Scientist: The target is the ribbon-helix-helix CopG domain-containing protein from Alphaproteobacteria: MSGASKVISLRATAEDITLFGQAAEGQGVTASAWMRATLREAALAEVYSKGSAFPATPGETALLRAVLVVLQMVGRDVAEDDKRRFADKAARQIEKIKAGE

The starting minibinder is: SKEEEKLEKELLKLMRELIRIAKKIIKILSSPNPSSPKNAKKLAKLIKEFLKVAEEYVKVMKELIKVEDAN

In silico complex, binder last:
Amino acid sequence: MSGASKVISLRATAEDITLFGQAAEGQGVTASAWMRATLREAALAEVYSKGSAFPATPGETALLRAVLVVLQMVGRDVAEDDKRRFADKAARQIEKIKAGE
Amino acid sequence: SKEEEKLEKELLKLMRELIRIAKKIIKILSSPNPSSPKNAKKLAKLIKEFLKVAEEYVKVMKELIKVEDAN
Repeated sequence: MSGASKVISLRATAEDITLFGQAAEGQGVTASAWMRATLREAALAEVYSKGSAFPATPGETALLRAVLVVLQMVGRDVAEDDKRRFADKAARQIEKIKAGE
Repeated sequence: SKEEEKLEKELLKLMRELIRIAKKIIKILSSPNPSSPKNAKKLAKLIKEFLKVAEEYVKVMKELIKVEDAN
């Protein structure tokens, strides 16, 4: 098994490069280190976990909010006094799933 | 209580399933040709499954709230 690392390349827009740099700066690492760690985490989730902890990207956050909205629509006949409890419980379960629970 | 714990575990299981199905739906919507007849058929099937699981989630949630209020 080779222990040597290799360089890979990807084409990215100027906007992407700016966003990668900003994310890396926020974590105190280089853009290269940030990208490597992020891609590794995504690959591990895809390869070894089905339904693993949910990432925090804006698109994935929107997906989770859409799930909550549809649940409120499906459950619109829930008693009005119970609707906040319903919403709070569903949100807490989503947070548990995001944390890997 | 033991019954509350059982219902909470079932709800968590159903939420994981809802998220799994939603991810499949988004994957098709993000594909190069999301409105093709083949993809439209896949979407209809996934949306139907999503709503079925959502109905079960709501049913179990109502039962959990009912059990909590009885205690």

All structures and binding effects here are inferred by computation rather than observed.

The first step is F50→L/A54→S/V58→F. Binder F50 rests on target V67 and V70, A54 on V74, and V58 on V74, G75 and F86. Is it affinity-enhancing, affinity-reducing or affinity-neutral?

Colleague: Strongly affinity-reducing, by prediction. No reliable bound arrangement emerges. Shrinking one hydrophobic side chain while enlarging another may spoil the fit against the target helix.

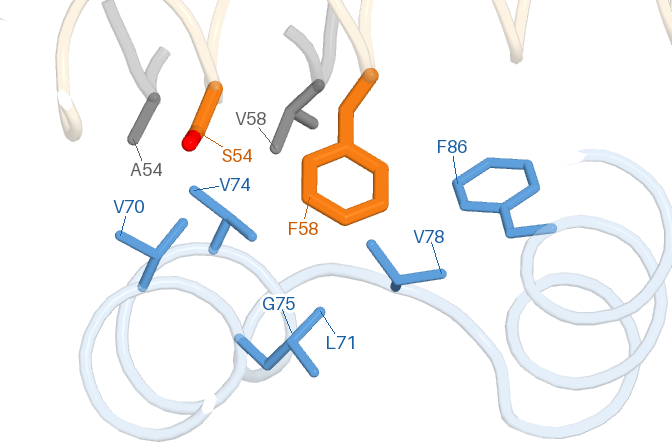
Binder V58→F and A54→S, with old side chains gray and new ones orange, near target V70, V74, G75 and F86 in blue. Dashes in these pictures mark polar contacts in a single prediction; a bond that most other predictions lack is treated as absent in the text.

Scientist: Binder A54 touches target V74, while K62 pairs with target D77 and contacts V78. Before I order A54→M/K62→R, does it hurt binding?

Colleague: Yes, predicted binding suffers badly, and the binder's placement becomes uncertain. Arginine keeps the positive charge, so crowding by methionine seems the likelier cause.

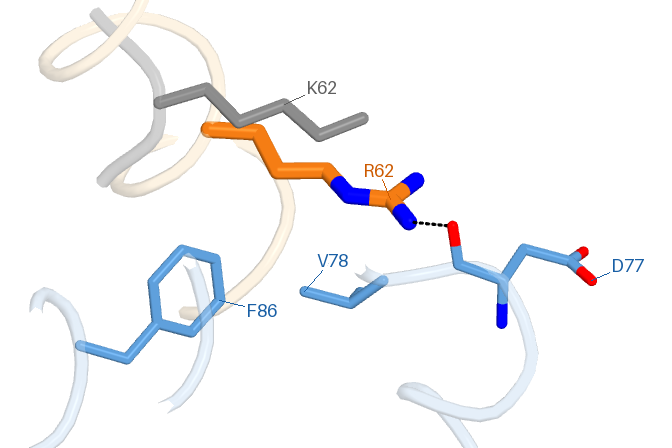
Binder K62→R beside target D77, V78 and F86.

Scientist: Is A54→V/L64→W/D69→W predicted to bind more strongly? Binder A54 meets target V74, binder L64 meets K89, and D69 pairs with target R85 near the like-charged D82.

Colleague: No, it appears to bind far more weakly, with no dependable pose. All three side chains grow, perhaps beyond the room available.

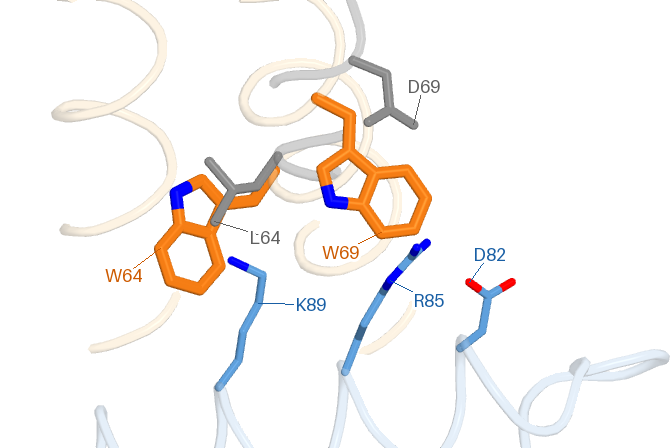
Binder D69→W and L64→W with target D82, R85 and K89.

Scientist: Binder M15 nestles among target L71, A90, I94 and I97. Binder Y57 contacts L71 and F86 and hydrogen-bonds to Q93. Would M15→K/Y57→F disrupt binding?

Colleague: Yes, modelled binding is severely disrupted, leaving no convincing complex. Lysine brings charge into a hydrophobic patch, and phenylalanine lacks the hydrogen-bonding hydroxyl. Either could be costly.

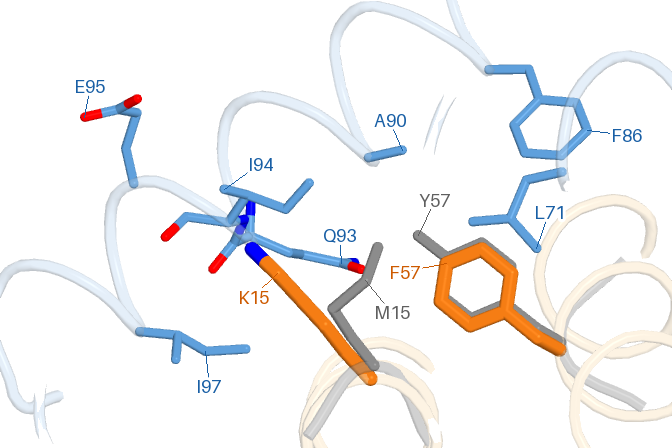
Binder M15→K and Y57→F, overlaid on the earlier pose, with target L71, F86, Q93 and I97.

Scientist: Binder I19 contacts target F54, L64 and I97. The binder's own L64 touches target K89, and I65 touches D82 and R85. Which way does I19→L/L64→E/I65→E move binding?

Colleague: Steeply downward in the prediction, with no settled placement. The glutamates give up hydrophobic surface, and binder E65 might repel target D82.

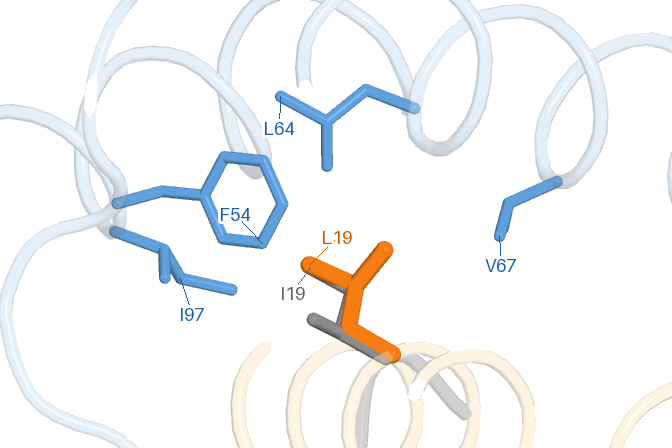
Binder I19→L, overlaid on the earlier pose, with target F54, L64, V67 and I97.

Scientist: How would you categorise R16→K/A54→T/Y57→A? Binder R16 reaches target I97 and the E101 backbone, A54 meets V74, and Y57 covers L71, F86 and Q93.

Colleague: As sharply reducing computed affinity. The docking is unreliable, plausibly because removing the tyrosine ring leaves a gap, though the other mutations may contribute. The starting design remains the running best.

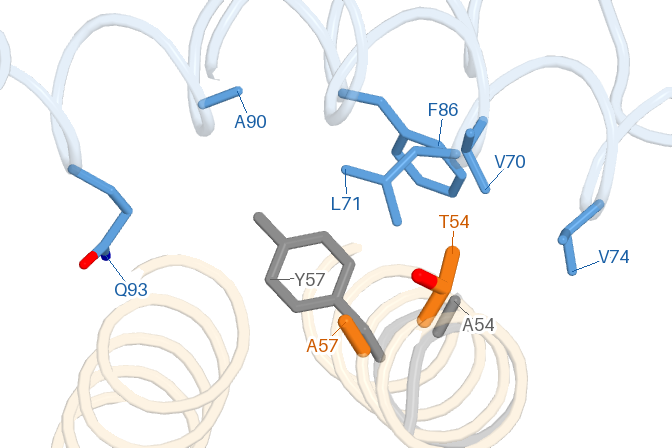
Binder Y57→A and A54→T near target L71, V74, F86 and Q93.

Scientist: Binder K23 lies against target F54 and L63, and I65 against D82 and R85. Does K23→R/I65→L hurt binding?

Colleague: No, it is predicted to help, and becomes the running best. R23 keeps target L63 and trades the F54 contact for a salt bridge with E60, while L65 additionally reaches K89. Charge pairing and leucine's different branching could both contribute.

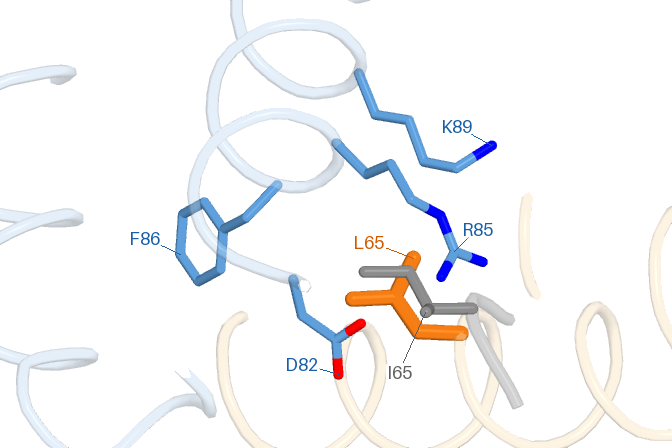
Binder I65→L among target D82, R85, F86 and K89.

Scientist: From there, is L12→S/L65→I predicted to bind more strongly? Binder L12 sits on target Q93 and I97, and L65 on D82, R85 and K89.

Colleague: No, it appears weaker. S12 only grazes target Q93, and I65 loses K89. That lost packing probably outweighs new contacts from binder R23 to target F54 and from Y57 to A90.

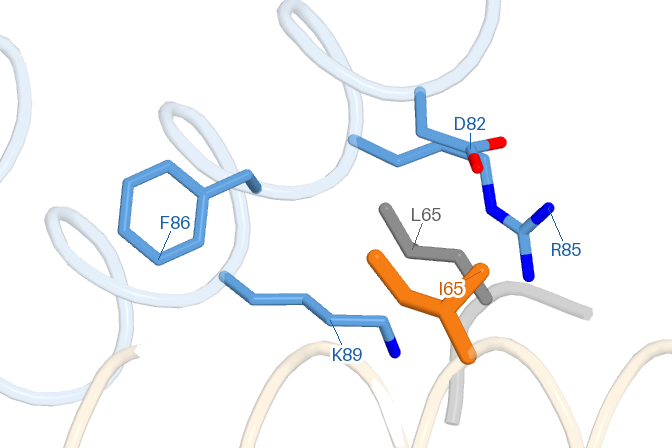
Binder L65→I beside target D82, R85, F86 and K89.

Scientist: Would L12→K/A22→M disrupt binding? Binder L12 covers target Q93 and I97, and A22 touches L63.

Colleague: Yes, computed binding weakens. M22 adds target A66 and V67, but K12 exchanges its packing for a hydrogen bond to the E101 backbone. Binder Y57 also shifts its packing from target Q93 to A90. Losing the leucine may cost more than these contacts return.

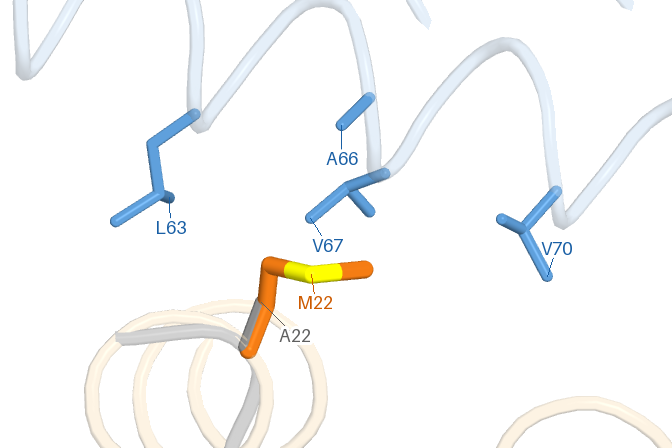
Binder A22→M near target L63, A66 and V67, with the old binder overlaid on the new pose.

Scientist: Binder L14 has no lasting target contact, I26 touches target L63, and D69 sits by R85 and D82. In which direction does L14→K/I26→F/D69→N take binding?

Colleague: Upward: predicted binding improves, and all three mutations join the running best. N69 hydrogen-bonds to target D82 and R85, F26 stays on L63, and K14 remains uninvolved. Binder I19 and R23 regain target F54, while Y57 loses F86. Relieving repulsion from D82 is a plausible reason, but this step doesn't isolate it.

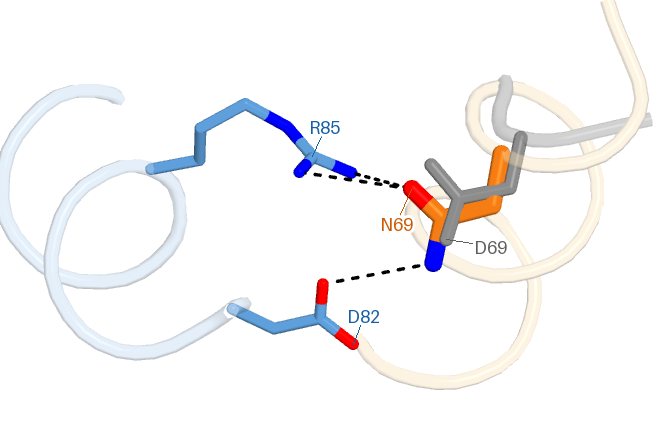
Binder D69→N beside target D82 and R85, with the old binder overlaid on the new pose.

Scientist: Neither K27 nor A40 of the binder consistently touches the target. How does K27→R/A40→K classify?

Colleague: As roughly affinity-neutral in the model, so it isn't kept. Neither replacement engages the target steadily, which probably explains it.

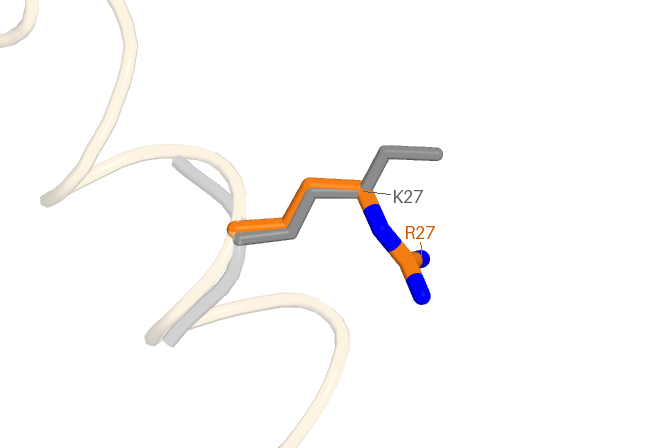
Binder K27→R, with no target residue near enough to draw.

Scientist: Before L12→K/A22→G goes on the order sheet, does it hurt? Binder L12 still contacts target Q93 and I97, and A22 contacts L63.

Colleague: Yes, expected binding suffers greatly, without a trustworthy pose. Lysine may again sacrifice the leucine's packing, while glycine removes a methyl group and could loosen the helix.

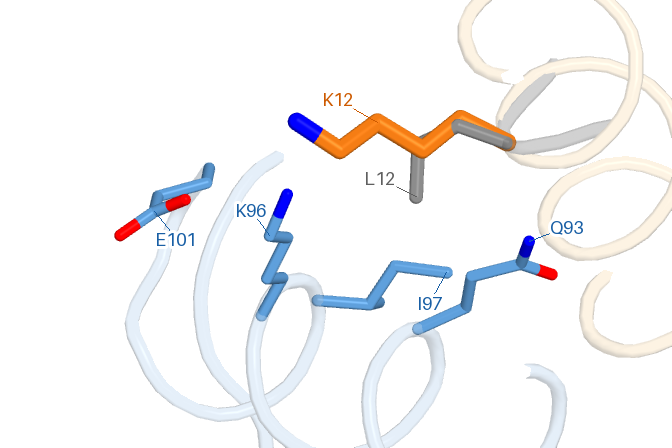
Binder L12→K, overlaid on the earlier pose, with target Q93, K96, I97 and E101.

Scientist: Binder R23 engages target F54 and E60, F26 meets L63, and L65 spans D82, R85 and K89. Is R23→K/F26→I/L65→I predicted to bind more strongly?

Colleague: No, restoring these starting residues appears to weaken it. K23 touches target F54 and L63 without the salt bridge, I26 keeps L63, and I65 contacts D82 and F86. Binder N69 loses its hydrogen bond to D82. This suggests the replaced residues help as a group.

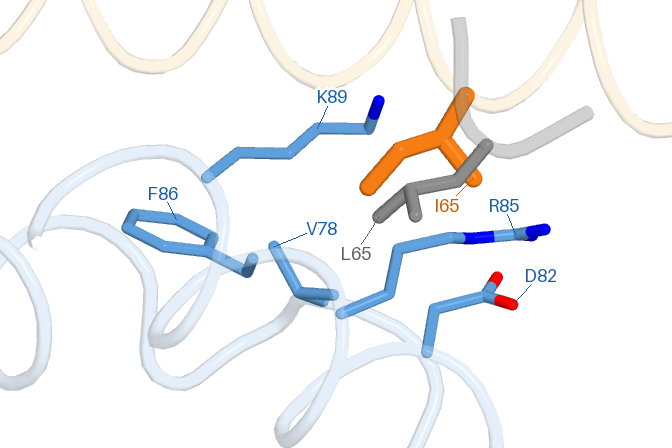
Binder L65→I with target D82, R85, F86 and K89.

Scientist: Binder L11 brushes target Q93, A54 now just skims L71 and V74, and V58 rests on V74 and G75. Would L11→N/A54→V/V58→W disrupt binding?

Colleague: Yes, heavily, according to the prediction, which cannot place the binder with confidence. Tryptophan and valine may wedge apart closely approaching helices.

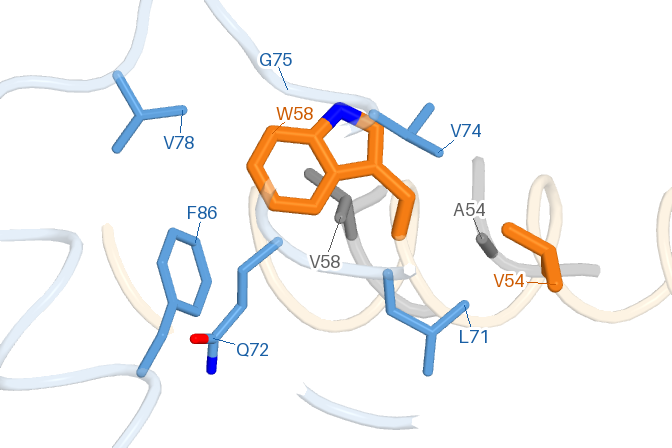
Binder V58→W and A54→V near target L71, V74, G75 and F86.

Scientist: Which way does binding go with A22→R/R23→N/L51→D? Binder A22 meets target L63, R23 meets F54 and E60, and L51 lightly touches V70 and V74.

Colleague: Far downward, as modelled, with no clear bound geometry. Asparagine cannot keep the salt bridge, and the new charges probably suit their hydrophobic neighbours poorly.

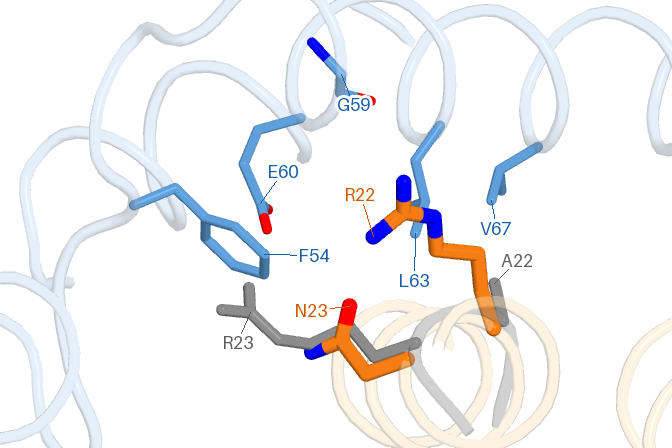
Binder A22→R and R23→N, overlaid on the earlier pose, with target F54, E60 and L63.

Scientist: Binder F26 leans on target L63, and L65 on D82, R85 and K89. Would ordering F26→V/L65→Y cost me binding?

Colleague: Yes, the predicted loss is large. V26 scarcely reaches target L63. Y65 contacts D82, R85 and F86, hydrogen-bonding to the backbone of the latter two, but loses K89, and binder N69 loses its bond to D82. The new hydrogen bonds apparently don't compensate.

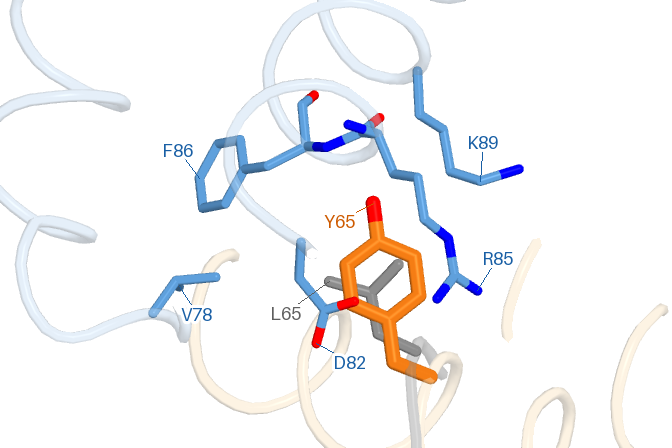
Binder L65→Y among target D82, R85, F86 and K89.

Scientist: Binder E55 grazes target V74, and K66 has no regular target partner. Is E55→K/K66→A expected to bind more strongly?

Colleague: No, it appears comparable, and the running best stands. K55 still only grazes V74 and A66 stays free, so charge probably matters little here.

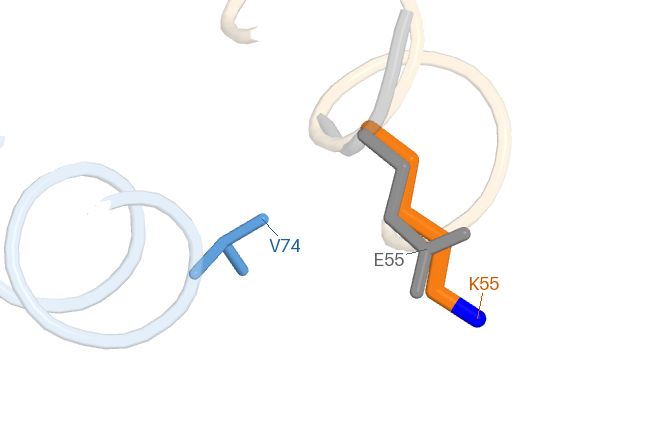
Binder E55→K beside target V74.

Scientist: Would E10→Q/K27→R disrupt binding? Neither binder residue makes a persistent target contact.

Colleague: No, computed binding looks essentially undisturbed, and the mutations aren't carried forward. R27 forms a salt bridge with target E46, and the contacts don't explain why that brings no clear gain.

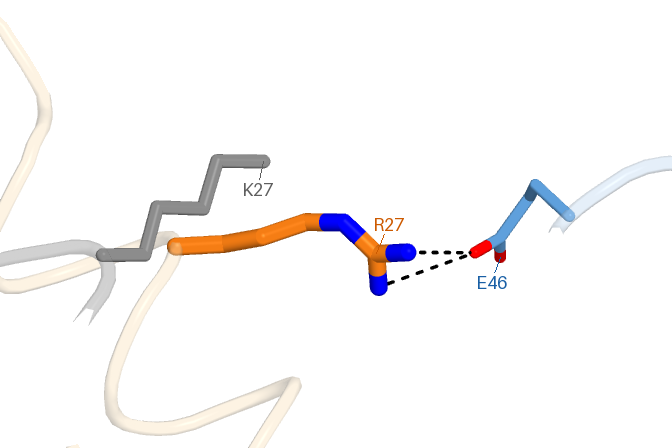
Binder K27→R beside target E46.

Scientist: Which design is best overall?

Colleague: The one carrying L14→K/K23→R/I26→F/I65→L/D69→N. It has a confidently modelled interface and is predicted to bind far better than the start: SKEEEKLEKELLKKMRELIRIARKIFKILSSPNPSSPKNAKKLAKLIKEFLKVAEEYVKVMKELLKVENAN

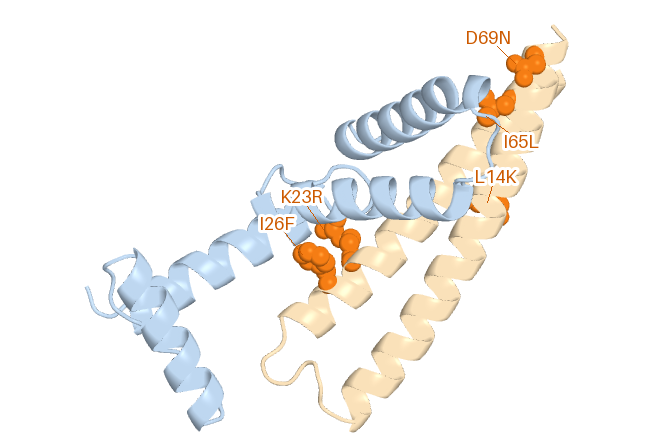
The final complex, target pale blue and binder pale orange, with side chains changed from the start as orange spheres.

Scientist: So what does this target want from a binder?

Colleague: The predictions favor a fitted hydrophobic core with matched polar edges. On the binder's first helix, L12, M15, L18 and I19 cover target F54, L64, L71, I94 and I97, while small A22 and aromatic F26 meet L63. On the second, binder F50, Y57, V58 and M61 cover target V67, V70, L71, V74 and F86, with tyrosine also hydrogen-bonding to Q93.

At the edges, the favored design sets binder R23 against target E60, K62 against D77, E68 against R85 and K89, and neutral N69 beside D82 and R85. Designs with leucine at binder position 65 fare better than those with isoleucine or tyrosine.

The predictions discourage enlarging binder A54 or V58, giving up L12 or Y57, and putting charge against hydrophobic patches. Since every step combines mutations, each single-position preference remains an inference.